A binder for this site on the Os07g0513450 protein of Oryza has to cover exposed aromatic and aliphatic side chains without stranding the arginines, lysine and backbone polar groups among them. The surface is mostly helical, with contributions from strands and a loop.

Target sequence: MADPNTLDTRVTAAVMKHWAPPPAGKIKLNVDAAYQANRKTGGWGFVLRDEEGHALLAGAGRLEFVHDVVSAEARACLSALLAISVQGVTEVEIESDSAILVSAVTSSSHSQAVGATIFAEIKMLLQLHFANSKVSFAPRSCNNVAHNLAKIGVSWDPDQSVVWVDPLPYFVRTLVIRDRTESPQ

Starting minibinder, 67 residues: MKKEEMIEALEKGKIVLIVDKSEEGDKYEIVFLSQKDEPFPDDPLTKEEVEELAKKYNAIVVYLDEQ

Predicted complex (target, then binder):
């Protein structure tokens, strides 16, 4: 079986996207979750970066009582928004690699999917505290830092989380540096 | 695992290897291996193979099935 991740024609390197910084004067929030279906648990992660790609804030945490990946993604988004709001952030470009989450929080209509209430909470928070913010889809290759932070949260004891403010831990800064290379490592 | 222990290990430059029980009974799948850029085999590992991998990378190991 051909490995679906071994599209080896380097001609398609322009199709493999890398994280891109926000426009000057803006900040970008990447959010993600990791979900352990067999355990109904997971982890969440986020990173907030400026137009130069420097990490301003980051966080990770454990998720419990999660029934599907979309709910996990939504809880990660809510956790990240609450964390950055505490730091006084009111305008941010938000990226998620969950197309369902992005659609649910940017649409005027509601889904009957699991987690519909949390989408309403996210939409309310965006309207009340994050005016002029936008939410958009980003593929996993543009969301690696948040994904790796979510993974480390998976193994933590229940209810554990952390938000790091400058200076960020060395391992977080390393993830950010790796994220800016043109080729996946 | 307590978050402080993992964060401390990562800050010291340790590799963190997180594994979970696979569907193949007493074998394990790698959930996360910090600071590794190269892919590792997708095949489930025996516990002995997990320990050998941990020794190779001087890693701390977290077994999710034991949490």
């Amino acid at each position: 079986m051909a490995d679906p991740n071994t599209l080896d024609t380097r001609v398609t390197a322009a199709v493999m996207k890398h994280w891109a910084p926000p426009p000057a004067g803006k900040i970008k929030l990447n959010v993600d979750a990791a979900y352990q279906a067999n355990r109904k648990t997971g982890g969440w992660g986020f990173v907030l970066r400026d137009e130069e790609g420097h990490a301003l804030l980051a966080g990770a945490g454990r998720l419990e009582f999660v029934h599907d990946v979309v709910s996990a993604e939504a809880r990660a988004c809510l956790s990240a928004l609450l964390a950055i709001s505490v730091q006084g952030v009111t305008e941010v470009e938000i990226e998620s690699d969950s197309a369902i989450l992005v659609s649910a929080v940017t649409s005027s209509s509601h889904s009957q999917a699991v987690g519909a209430t949390i989408f309403a909470e996210i939409k309310m928070l965006l309207q009340l505290h994050f005016a002029n913010s936008k939410v958009s889809f980003a593929p996993r290759s543009c969301n690696n830092v948040a994904h790796n932070l979510a993974k480390i949260g998976v193994s933590w004891d229940p209810d554990q989380s952390v938000v790091w403010v400058d200076p960020l831990p060395y391992f977080v800064r390393t993830l950010v540096i790796r994220d800016r290379t043109e080729s996946p490592q | 695992m307590k978050k402080e222990e993992m964060i401390e290990a990562l800050e010291k430059g340790k590799i963190v290897l997180i594994v979970d029980k696979s569907e193949e009974g007493d074998k394990y799948e790698i959930v996360f291996l910090s600071q590794k850029d190269e892919p590792f085999p997708d095949d489930p590992l025996t516990k002995e193979e997990v320990e050998e991998l941990a020794k190779k990378y001087n890693a701390i190991v977290v077994y999710l099935d034991e949490q």

All structures and effects here come from computational prediction of the interface, not from measurement. Each mutant is compared with the reference, the best design so far, and every replacement is in the binder.

Together, M6->F and F32->H likely make the binder much looser than the reference in the prediction. M6, in the first helix, lies against target I152 and W156, while F32, in the second strand, rests on target N148 and K151. The mutant cannot be placed on the target reliably, so its contacts are unknown. A rigid ring replaces a flexible chain at one position and a polar ring replaces a nonpolar one at the other, and this pair alone cannot separate the two.

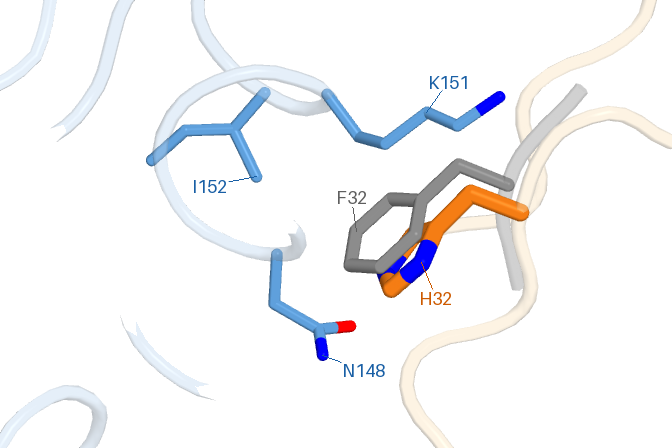
F32->H near target N148, K151 and I152, with the mutant laid onto the reference pose, the old side chain gray, the new one orange and target residues blue. Throughout, dashed lines are the polar contacts of just the one model drawn; the description keeps to bonds found in a majority of the models.

In terms of predicted binding, I7->F makes the binder far inferior to the reference. I7, also in the first helix, meets target W156 and W164. The phenylalanine keeps both and reaches target V162 and F171 as well, but binder L10 loses target I152 and binder E11 no longer lies against target F171. The larger ring may gain its contacts by unseating the rest of the helix.

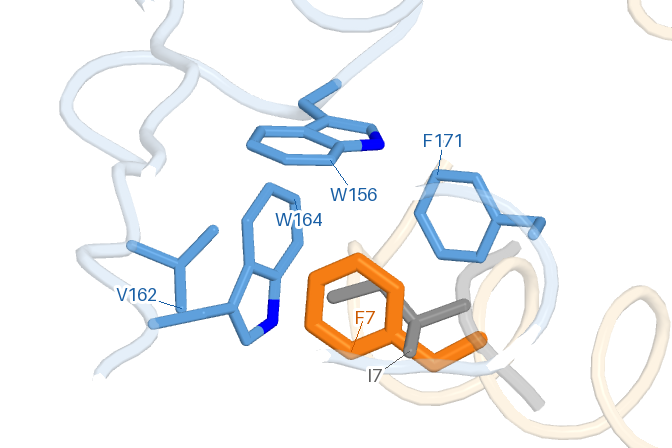
I7->F among target W156, V162, W164 and F171.

The mutant with I7->K and Q35->F, built from the reference, is predicted to be much the weaker binder. Lysine brings a charge to where isoleucine meets two target tryptophans, and phenylalanine replaces a loop glutamine that only grazes target R178. No dependable binding geometry emerges. The cost of burying a charge is a plausible cause, although the loop replacement may contribute.

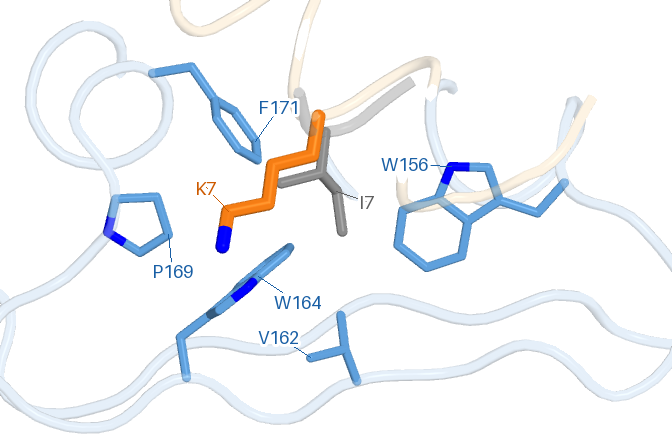
I7->K with target W156, V162, W164, P169 and F171.

K21->P probably makes no real difference to modelled binding. K21, in the first strand, has no lasting contact with the target, and the proline only brushes target R39. There seems to be little interface to lose here, and the starting design remains the reference.

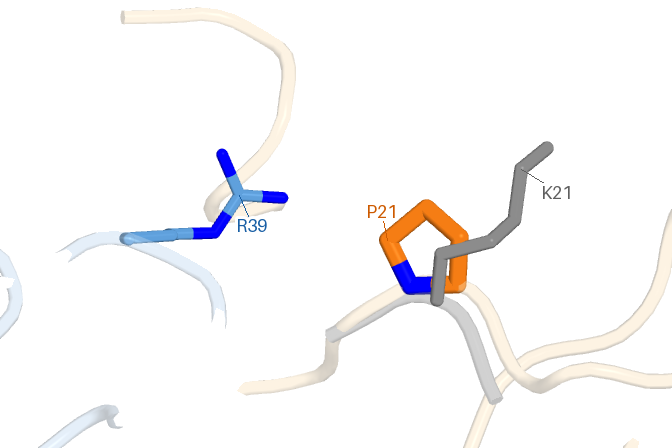
K21->P beside target R39.

I18->E with L64->Y is expected to lower affinity for the target. I18, in the first strand, sits against target S155, and the glutamate keeps that contact and adds a hydrogen bond to it. At loop position 64, tyrosine retains the leucine's contacts with target V154 and S155 but trades target Q36 for R39. Meanwhile binder F32 loses target N148, and binder V62 loses target S155. The new hydrogen bond may not repay the lost packing and the cost of stripping water from a carboxylate.

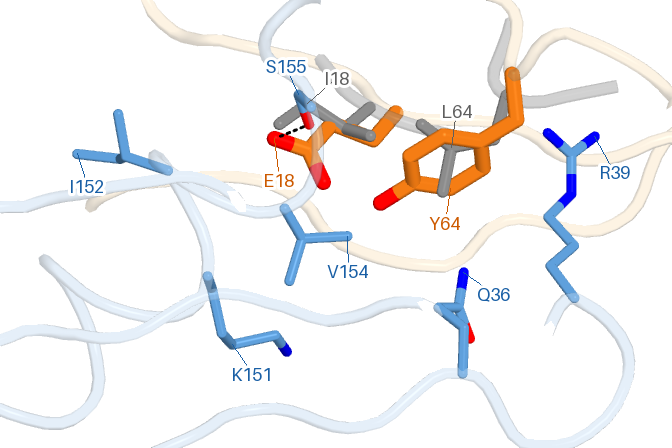
L64->Y and I18->E with target Q36, R39, K151, I152, V154 and S155.

E38->L and V62->M likely give a looser binder than the reference, as modelled. Loop position 38 makes no steady contact as either residue. V62, in the third strand, fits against target S155, which the methionine hardly reaches despite its length. A compact, branched side chain may suit that spot better, but an indirect effect of the loop replacement cannot be excluded.

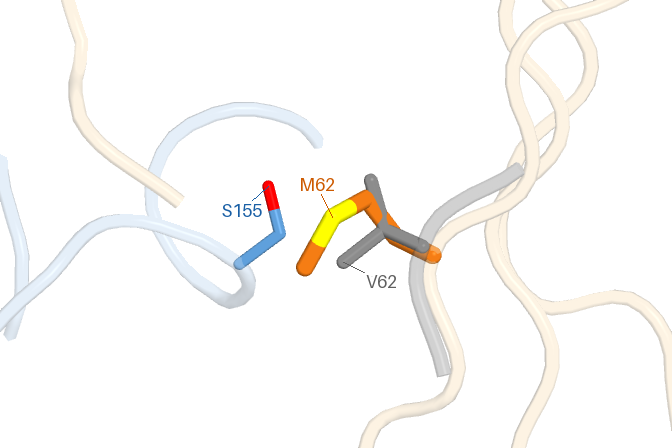
V62->M next to target S155.

For binding the target, F32->H with D37->E is predicted to make the binder superior to the reference. Histidine lies on target N148 and K151 just as phenylalanine does, and a polar ring may suit these polar neighbours. In the loop, the salt bridge from D37 to target R178 disappears, and E37 finds no regular partner. Instead, the backbone of binder Q35 hydrogen bonds to target R178, and binder E38 to target H147. The gain could come from the ring, the rearranged loop or both. Both replacements are carried into the new reference.

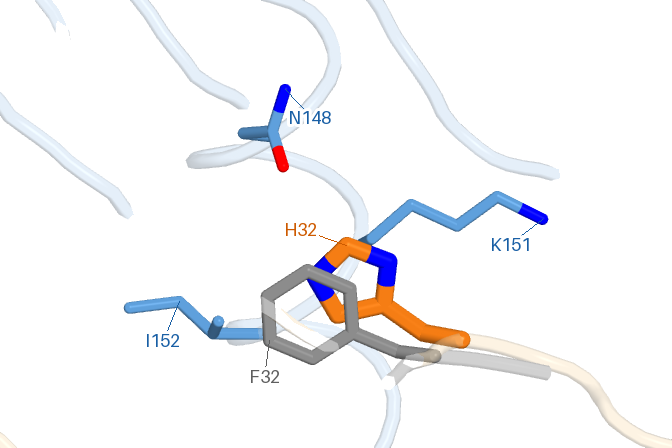
F32->H with target N148, K151 and I152.

Built from this reference, the M6->F mutant is computed to be by far the weaker binder. With methionine the helix rests on target I152 and W156, whereas with phenylalanine the binder has no trustworthy placement. This replacement alone is enough for a large loss, so it could also account for the first mutant. The space may require a chain that can bend.

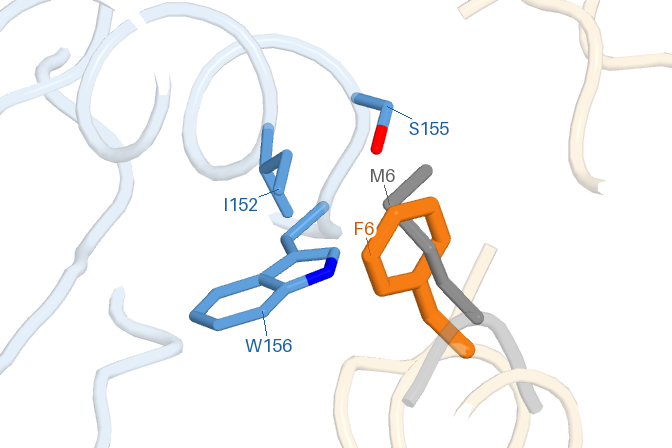
M6->F near target I152, S155 and W156.

M1->A probably impairs binding, according to the prediction. The backbone of M1 forms hydrogen bonds with the backbones of target S155 and D157, while alanine only skims target D157 and Q160. Binder K3 also loses its backbone hydrogen bond to target Q160 and its packing against target S161. Alanine has the same backbone groups, so the methionine side chain presumably helps to position the terminus.

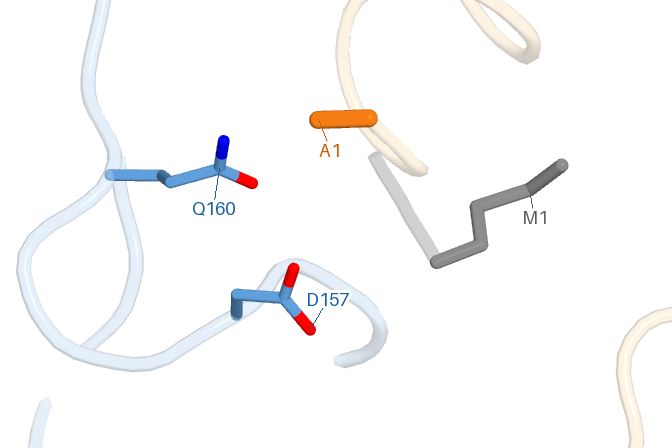
M1->A near target D157 and Q160, with the reference binder laid onto the mutant pose.

D20->E with Q67->M is expected to lower affinity sharply. D20, in the first strand, hydrogen bonds to target N38 and forms a salt bridge with target R39. The terminal Q67 hydrogen bonds to target R62 and to the backbone of target S155, against which it also rests. The mutant's position on the target is uncertain. Glutamate keeps the charge but moves it outward, and methionine gives up the amide, so either could disrupt these polar links.

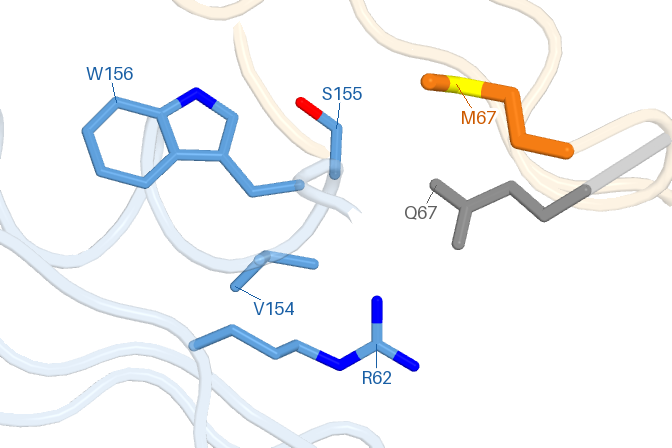
Q67->M with target R62, V154, S155 and W156, the mutant laid onto the reference pose.

M1->H and Q35->T are predicted to make the binder looser than the reference. Like alanine, histidine loses the terminal backbone hydrogen bonds and makes only glancing contact with target D157 and Q160. Binder K3 suffers the same losses as before, and binder M6 comes away from target W156. Threonine lacks the backbone hydrogen bond that Q35 makes to target R178. Both replacements may matter, though the repeated pattern at the terminus suggests a role for methionine.

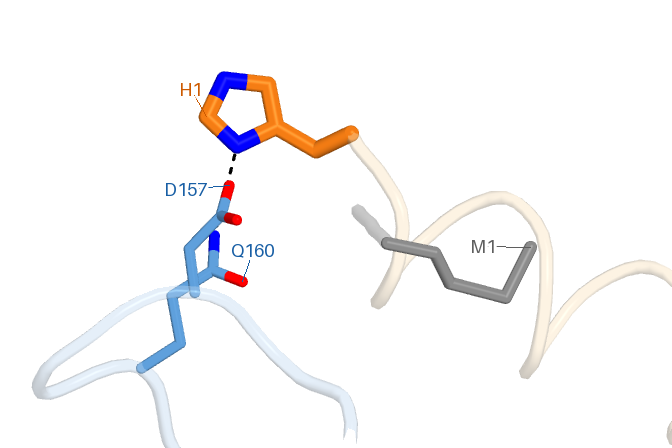
M1->H near target D157 and Q160, with the reference binder laid onto the mutant pose.

In terms of modelled binding, M6->A leaves the binder inferior to the reference. Alanine loses target I152 and scarcely reaches target W156. Hydrogen bonds vanish farther away too, from binder V31, Q35 and E38 to target K151, R178 and H147, respectively. Taken with the phenylalanine result, this suggests that position 6 needs both reach and flexibility.

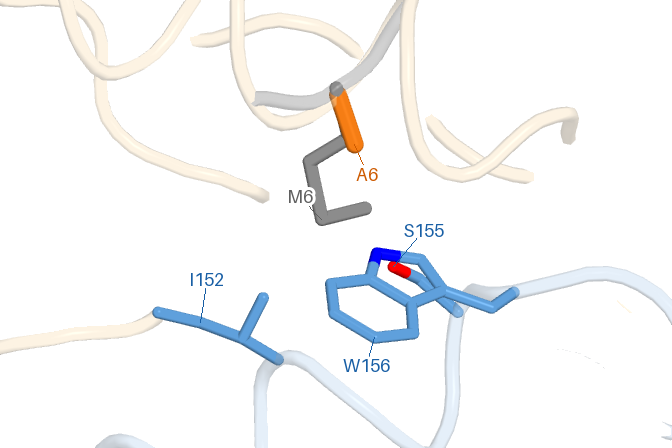
M6->A near target I152, S155 and W156.

The E11->D mutant is predicted to bind neither more strongly nor more weakly than the reference. From the first helix, either acid hydrogen bonds to the backbone of target Y170 and F171 and touches Y170. The shorter one gives up target P169, and binder E38 loses its bond to target H147, while binder K3 and I7 gain target V162 and F171, respectively. These changes appear to balance, and E11 is kept.

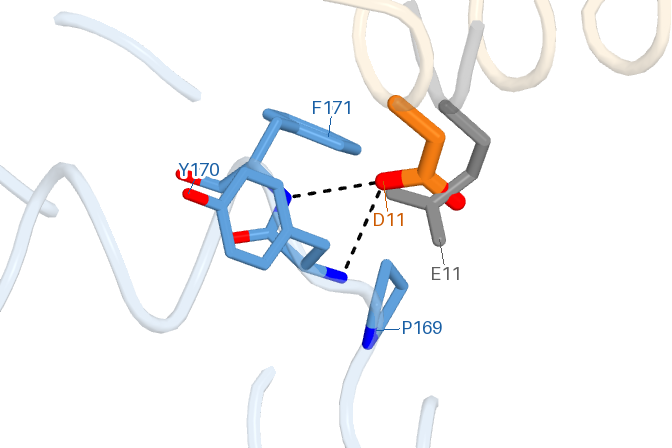
E11->D with target P169, Y170 and F171.

Y63->W probably improves binding, as computed. Neither ring at this third-strand position makes steady contact with the target, yet the binder shifts. Binder K3 gains target V162, binder E4 hydrogen bonds to target Q160, and binder I7 moves from target W156 to F171. Packing is lost between binder K3 and target S161, and between binder M6 and target I152. The larger ring may act through the binder's own fold, but direct contacts do not explain the gain. W63 joins the reference.

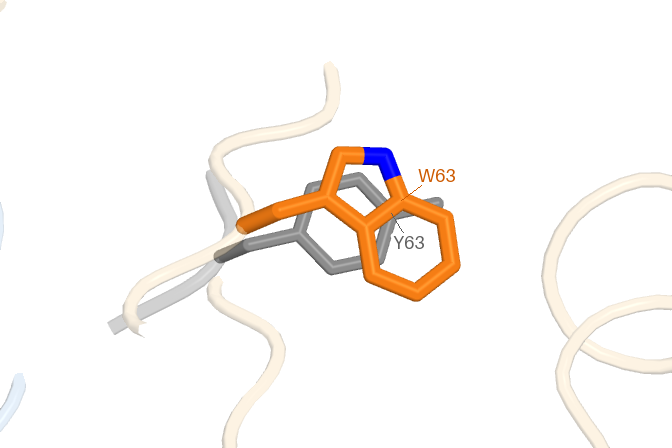
Y63->W, with the reference binder laid onto the mutant pose and no target residue close enough to draw.

V31->L with S34->G is expected to lower affinity greatly. V31, in the second strand, touches target N148 and K151, and leucine keeps only K151. In the following loop, glycine loses the serine's faint contacts with target Y170, F171 and T174. Binder I7 also leaves target F171, and binder I18 and D20 stop packing against target K151. Leucine favors strands less than valine does and glycine loosens a backbone, so either might disturb this face.

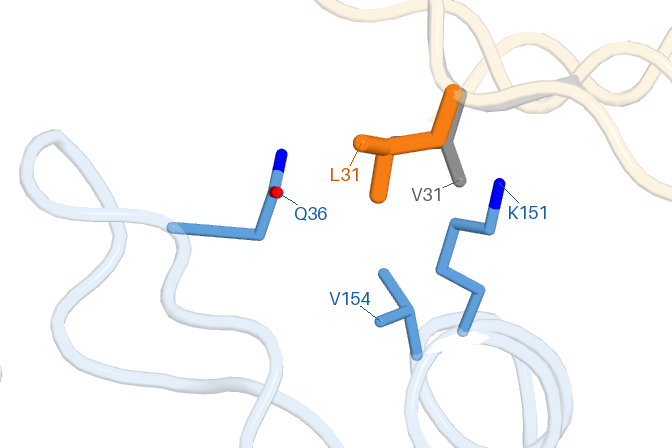
V31->L with target Q36, K151 and V154, the reference binder laid onto the mutant pose.

The best design carries F32->H, D37->E and Y63->W. Its interface is modelled with confidence, and it is predicted to bind far better than the starting design.

Final sequence: MKKEEMIEALEKGKIVLIVDKSEEGDKYEIVHLSQKEEPFPDDPLTKEEVEELAKKYNAIVVWLDEQ

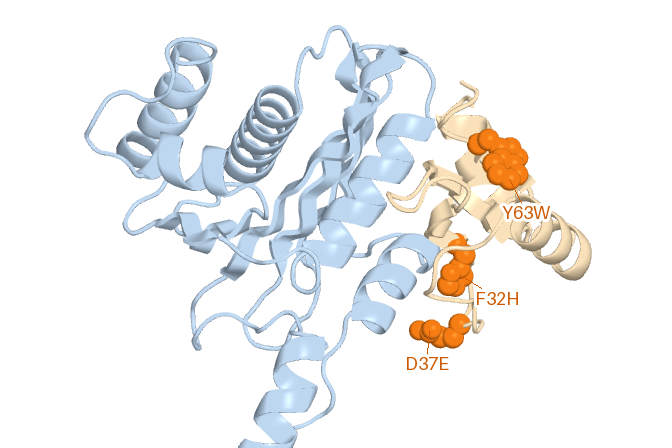
The final complex, with the target pale blue, the binder pale orange and the side chains of binder H32, E37 and W63 as orange spheres.

The predictions favor a binder whose first helix offers nonaromatic, hydrophobic side chains to the target's rings: flexible M6 against target W156, and I7 and L10 against target F171. Nearby, binder M1 supplies backbone hydrogen bonds to target S155 and D157, while binder K3 and E4 engage target Q160. Aliphatic I18, V62 and L64 cover target S155, and acidic D20 and E29 pair with target K151, which binder V31 also touches. Polar groups suit the target's arginines, with binder H32 now hydrogen bonding to target R178 and the backbone of binder Q67 to target R39. Histidine at 32 is favored in combination with glutamate at 37, and tryptophan at 63 helps without steady target contact.

The predictions tolerate proline at binder position 21 and aspartate at 11. They disfavor phenylalanine at 6 or 7 and alanine at 1 or 6. Less certainly, because the evidence comes from paired replacements, they argue against charge at 7 or 18, longer side chains at 20, 31 or 62, and loss of the amide at 67.